Side-chain changes in a minibinder against SepF

An arginine in a loop near the C-terminus of the target, the cell division protein SepF from Synechococcales, offers a binder three things: a positive charge, a long side chain to pack against and a backbone open to hydrogen bonding. The 75-residue starting minibinder uses all three and also covers nonpolar residues on nearby strands. All structures and shifts in binding described here are computed, not measured.

Target: MFASQYSPLEIVLLKPERIEEMEQAVQWLQRHSTVVVDMALLDDSNAQRFIDFLSGAVWSLDGSIQRVSDEVIVAAPMAIRLTSGSEAETEI

Starting binder: MEIIIKNVTQEGDGVFRILMAVVTEKGTRYFNVILENGKYRVKQSDDEEEAEKYEDEFEEVTQEEFNEMIEEVDQ

Computed backbone of the complex, before any changes:
């Protein structure tokens, strides 16, 4: 099958059990995928470390990141724009 | 083509609803996407209010089929 010249839109759901999985989230972003990360299995300290790491990587890649809830964040590559949710509480 | 994720909400454990707009020279197509365990259920419309309605007209598609639906907006 001949591959398209457009990057496919891909949305990846991650529910990390360990902080080390933050590197996988960045790898998906480098491949132009949007990542939804559910941090419910991480303690508060590691969740904050995950957010900080991913925010830095997103900034370096000219992407964007937004908190969806207390435990869920969304990070998108440069080609995809994130806007505010229906209630303006979701910015990181 | 510009892709905008307008809203992401968690509908349940591992279930997310994503409202998207695909903006092209021909106009804007809206997608309401339910994502659960690698499955996509998608509703699309040229009318944002119609697309945002959470109703039973969702179509189950693969990721490849979803990408084709998006690319067809620019066709």
């Amino acid at each position: 099958m001949f591959a398209s010249q457009y990057s496919p839109l891909e949305i990846v759901l991650l529910k990390p059990e360990r902080i080390e999985e933050m590197e996988q989230a960045v790898q998906w972003l480098q491949r132009h995928s949007t990542v939804v990360v559910d941090m419910a299995l991480l303690d508060d300290s590691n969740a904050q470390r995950f957010i900080d790491f991913l925010s830095g990587a997103v900034w370096s890649l000219d992407g964007s990141i937004q908190r969806v809830s207390d435990e869920v964040i969304v990070a998108a590559p440069m080609a995809i724009r994130l806007t505010s949710g229906s209630e303006a509480e979701t910015e990181i | 083509m510009e892709i905008i994720i307008k809203n992401v909400t968690q509908e349940g454990d591992g279930v997310f609803r994503i409202l998207m707009a695909v903006v092209t020279e021909k106009g804007t197509r809206y997608f309401n996407v339910i994502l659960e365990n690698g499955k996509y259920r998608v509703k699309q419309s040229d009318d944002e209010e119609e697309a945002e309605k959470y109703e039973d007209e969702f179509e189950e598609v693969t990721q490849e089929e979803f990408n084709e639906m998006i690319e067809e907006v620019d066709q």

Each round alters the parent, the best binder so far. Round 1 makes F16M, I18A and Q63I, where binder F16 rests on target L13, V36 and V72, I18 on I11, and Q63 on E10. Under these changes, predicted binding is far worse. M16 reaches target I11 and V36, I63 moves to L9, and A18 has no stable contact. The smaller side chains at 16 and 18 probably cover the nonpolar strands poorly.

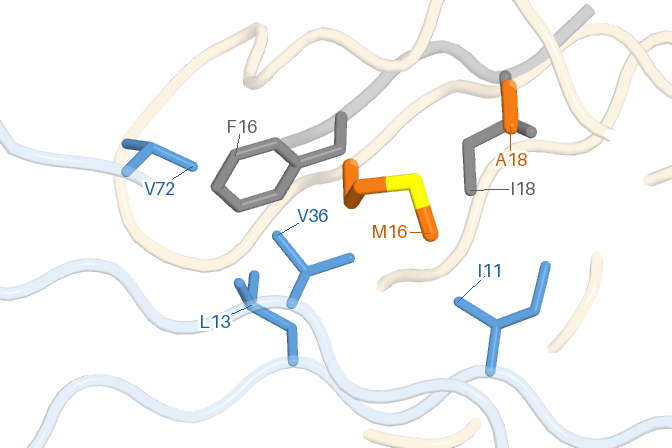
F16M and I18A, old side chains gray and new ones orange, with target I11, L13, V36 and V72 in blue. Only one of the repeated predictions is pictured each time, with dashes for its possible hydrogen bonds; the text goes by what most predictions agree on, which may be fewer bonds.

Round 2 pairs K6R, at a lysine grazing target T83 to G85, with I18M over target I11. The variant is expected to show binding on par with the parent. R6 lies against target T83, and M18 keeps the I11 contact, suggesting that another sizeable nonpolar residue can serve there.

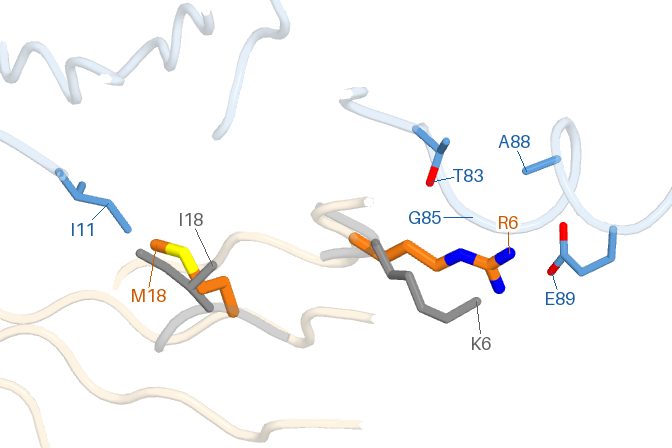
K6R and I18M with target I11, T83 and G85.

Round 3 makes I4P, against target R81, and F16L, over target L13, V36 and V72. With both present, the binder's hold is expected to loosen greatly. The variant cannot be placed reliably, so its contacts are unknown. Proline may distort the first strand, or leucine may underfill the ring's space.

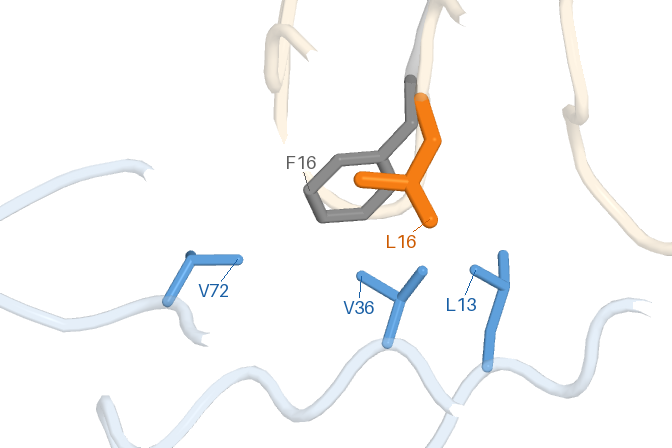
F16L, overlaid on the parent's pose, with target L13, V36 and V72.

Round 4 combines K6N, Y40V and E71F. Binder K6 skims target T83, Y40 hydrogen-bonds to the I11 backbone, and E71 brushes S4 and Y6. Under these changes, modelled binding is worse. N6 bonds to target T83 and F71 meets Y6, but V40 disengages and packing on target L9 and I11 thins, which probably outweighs the gains.

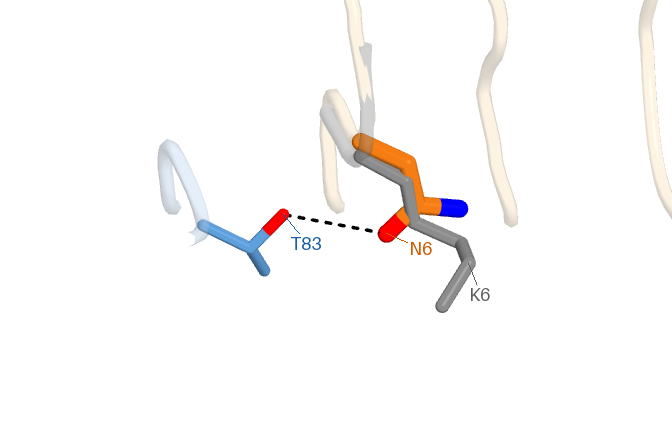
K6N with target T83.

Round 5 makes I5L and K6H. Binder I5 contacts target T34, I80 and L82 and pairs its backbone with R81 and T83, while K6 is peripheral. The variant is predicted to show stronger binding, and it becomes the parent. L5 gives up T34 but keeps I80, L82 and the pairing, and H6 stays peripheral. Binder I4, Q10 and I70 gain target T83, S69 and P8, respectively, so the binder may seat better, though neither change can be credited alone.

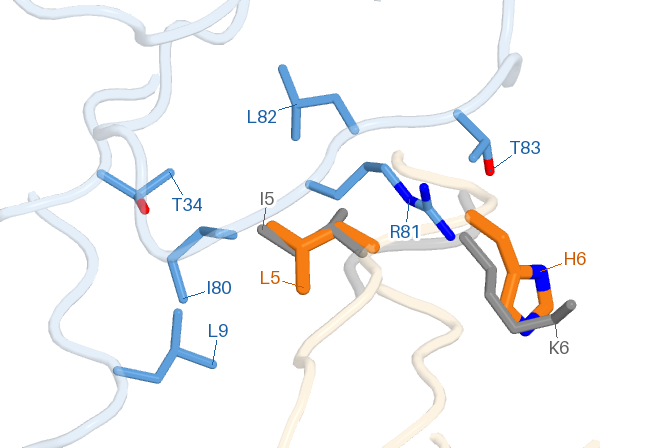
I5L and K6H with target T34, I80, L82 and T83.

Round 6 introduces E2W, at a salt bridge to target R81, and V8W, against target V68. With these tryptophans, the hold is predicted to loosen. W8 spreads over target I11, V36, V68 and V74, while W2 only grazes A79. The extra packing apparently fails to repay the lost charge pair.

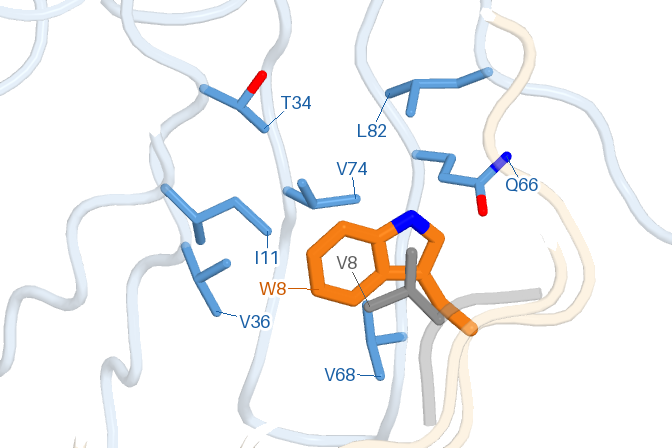
V8W with target I11, V36, V68 and V74.

Round 7 makes I4M, against target R81 and T83, and Y40E, at a tyrosine now just brushing target I11. Under this pair, computed binding is far worse. M4 keeps only T83, and the binder's second helix loses contacts with target S7 and P8. E40 also puts a charge near nonpolar I11, which may be costly.

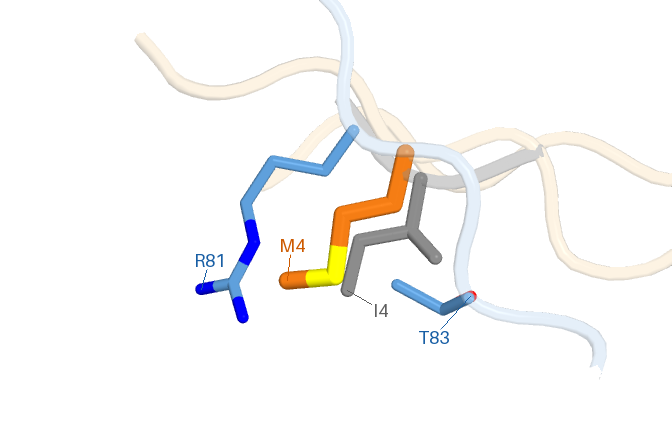
I4M with target R81 and T83.

Round 8 applies L5Q, over target I80 and L82, and Q63K, beside target E10. The variant is expected to show much weaker binding than the parent. K63 forms a salt bridge with E10, but Q5 loses L82, and binder I3 loses I80 and its backbone bond to R81. A polar amide seems ill suited to this greasy patch.

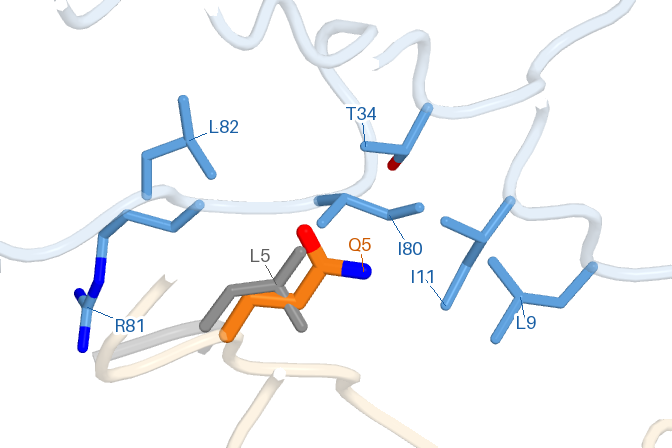
L5Q with target I80, R81 and L82.

Round 9 makes L5I, M20Q and Q63N, whose parent residues touch target I80 and L82, L9, and E10, respectively. With these in place, the hold is expected to loosen. I5 regains target T34 and N63 bonds to E10, but Q20 leaves L9, and binder N67 releases target S7 to L9. Poorer coverage of that loop is a plausible cause.

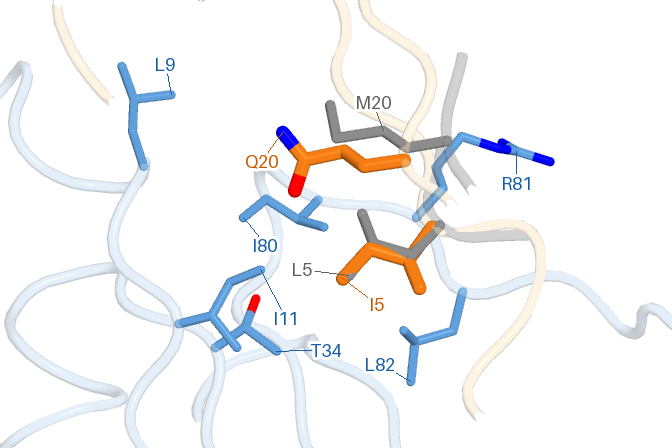
L5I and M20Q with target L9, I11, T34, I80 and L82.

Round 10 combines L5I, over target I80 and L82, with H6K and Y40L, at residues lightly touching target T83 and I11. Under these changes, predicted binding is far worse. I5 adds target T34 and the K6 backbone bonds to T83, but L40 finds no partner and binder L35 loses I11. The tyrosine may support neighbouring packing despite its slight direct contact.

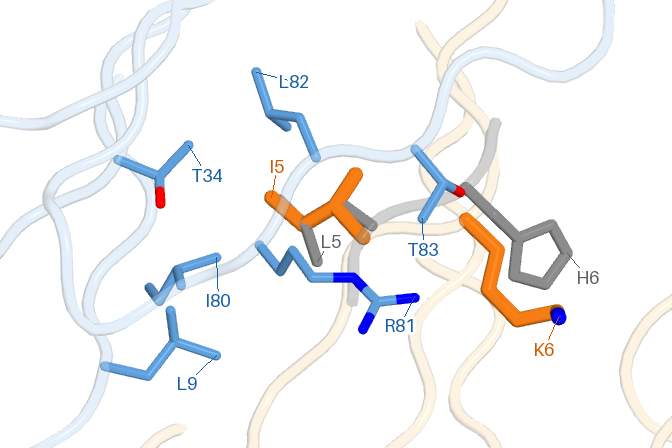
L5I and H6K with target T34, I80, L82 and T83.

Round 11 pairs L5M, over target I80 and L82, with F66H, on target L9. The variant is predicted to show weaker binding than the parent. M5 additionally reaches target I11 and T34, yet H66 hardly meets L9 and binder M20 loses it too. Uncovering that leucine probably costs more than methionine adds.

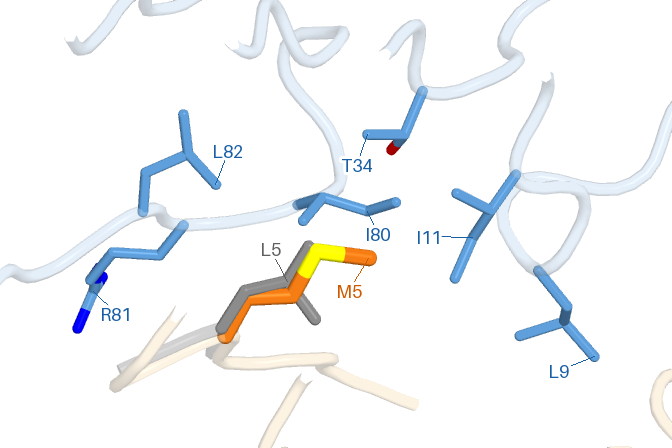
L5M with target I11, T34, I80 and L82.

Round 12 makes H6Q, at the fringe of target T83 to G85, and G12A, where glycine has no lasting target contact. With both present, the hold is predicted to tighten, and both are carried forward. The contacts are unchanged and do not explain the gain, though alanine might steady the strand by limiting backbone freedom.

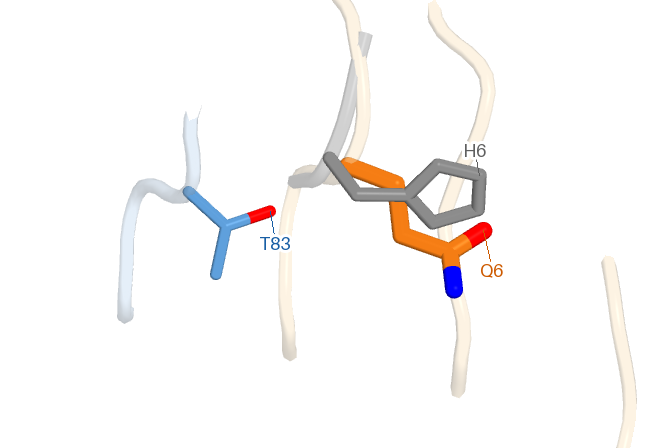
H6Q with target T83.

Round 13 combines Q6K, Q10K and A51V. Binder Q6 skims target T83 to G85, Q10 hydrogen-bonds to target S69, and A51 is off the interface. Under these changes, modelled binding is essentially unaffected, and the parent stays. K10 lies on target V72 and forms salt bridges with D38 and E71, while K6 and V51 add little contact. Another change may offset the new charge pairs.

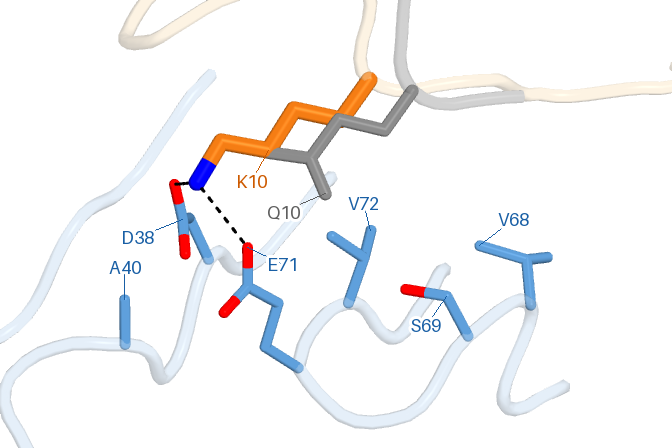
Q10K with target D38, S69, E71 and V72.

Round 14 makes Q10K, at the bond to target S69, with A51V and E55D, both off the interface. The variant is expected to show stronger binding, and it becomes the parent. K10 again bridges target D38 and E71, an acidic pair that should suit lysine. The difference from round 13 lies in keeping Q6, adding D55 or both.

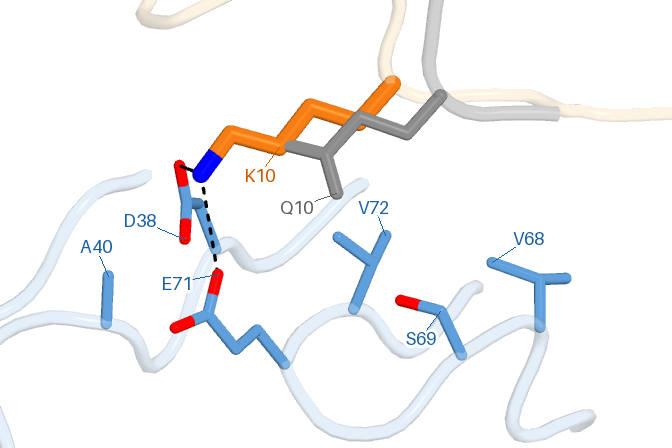
Q10K with target D38, V68, S69, E71 and V72.

Round 15 applies L5I, over target I80 and L82, and Q6K, near target T83. With these starting residues restored, the hold is expected to loosen. The contacts hardly shift and offer no explanation, although the result fits a preference for leucine at 5, glutamine at 6 or both.

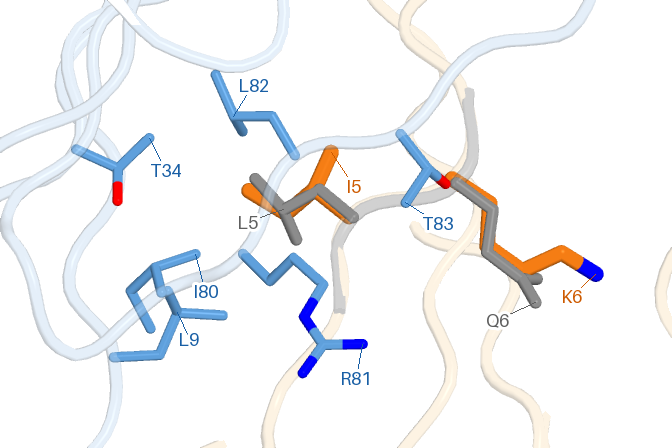
L5I and Q6K with target I80, L82 and T83.

Round 16 makes K10Y, M20D and L35V. Binder K10 bridges target D38 and E71, M20 covers L9, and L35 covers I11 and L13. Under these changes, computed binding is far worse. Y10 hydrogen-bonds to D38 without either salt bridge, D20 scarcely reaches L9, and V35 loses contact. Binder D13 also parts from target K15, so lost charge pairs and lost packing probably both contribute.

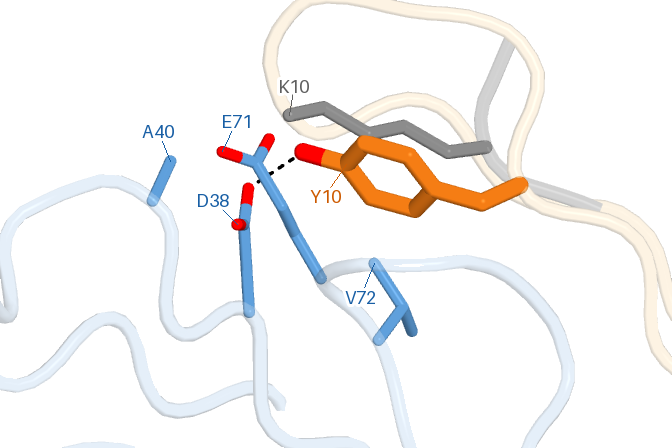
K10Y with target D38, E71 and V72.

Round 17 pairs I3M, against target P8 and I80, with K10I, against target D38, E71 and V72. The variant is predicted to show much weaker binding than the parent. I10 keeps only V72, and M3 loses target P8, as do binder I70 and E71. The missing salt bridges and the reduced packing on that proline are likely causes.

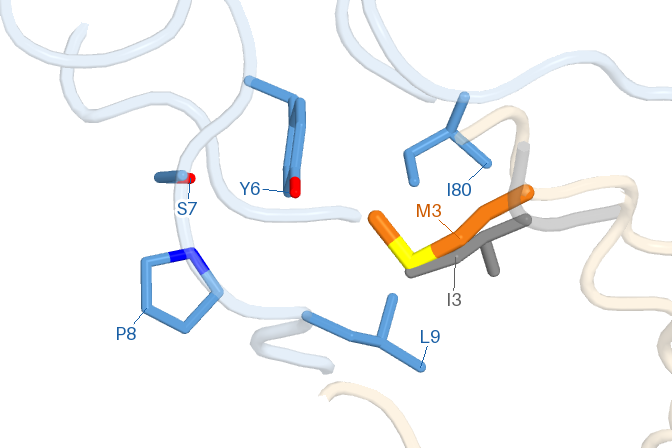
I3M with target Y6, P8, L9 and I80.

The best design comes from round 14. It carries I5L, K6Q, Q10K, G12A, A51V and E55D, has a confidently modelled interface and is predicted to bind far better than the starting binder.

Final binder: MEIILQNVTKEADGVFRILMAVVTEKGTRYFNVILENGKYRVKQSDDEEEVEKYDDEFEEVTQEEFNEMIEEVDQ

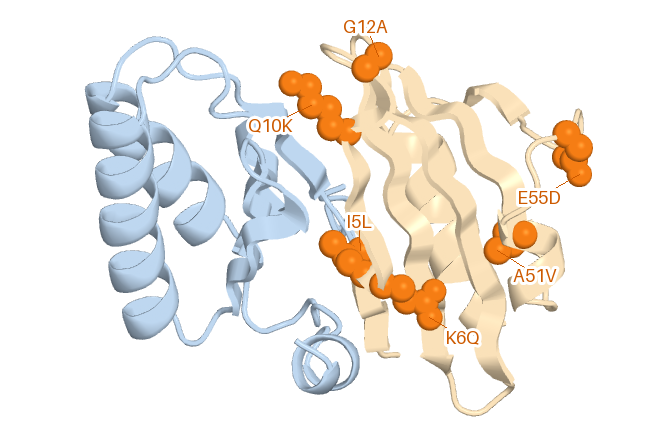
The final complex, with the target pale blue, the binder pale orange and side chains that differ from the start as orange spheres.

Against SepF, the predictions favor a first strand that pairs with the backbone of target R81 and T83. On that strand they favor glutamate at 2 facing R81, isoleucine at 3 and leucine at 5 over I80 and L82, and lysine at 10 between target D38 and E71, accompanied by glutamine at 6 and alanine at 12. Sizeable nonpolar side chains at binder 16, 18 and 35 cover the target's strands, while those at 20, 66 and 70 surround target L9. Because the changes come in groups, these individual preferences remain inferences. The predictions disfavor variants that shrink these nonpolar residues or make them polar, put proline in the pairing strand, replace binder Y40, or trade a salt bridge for an uncharged side chain.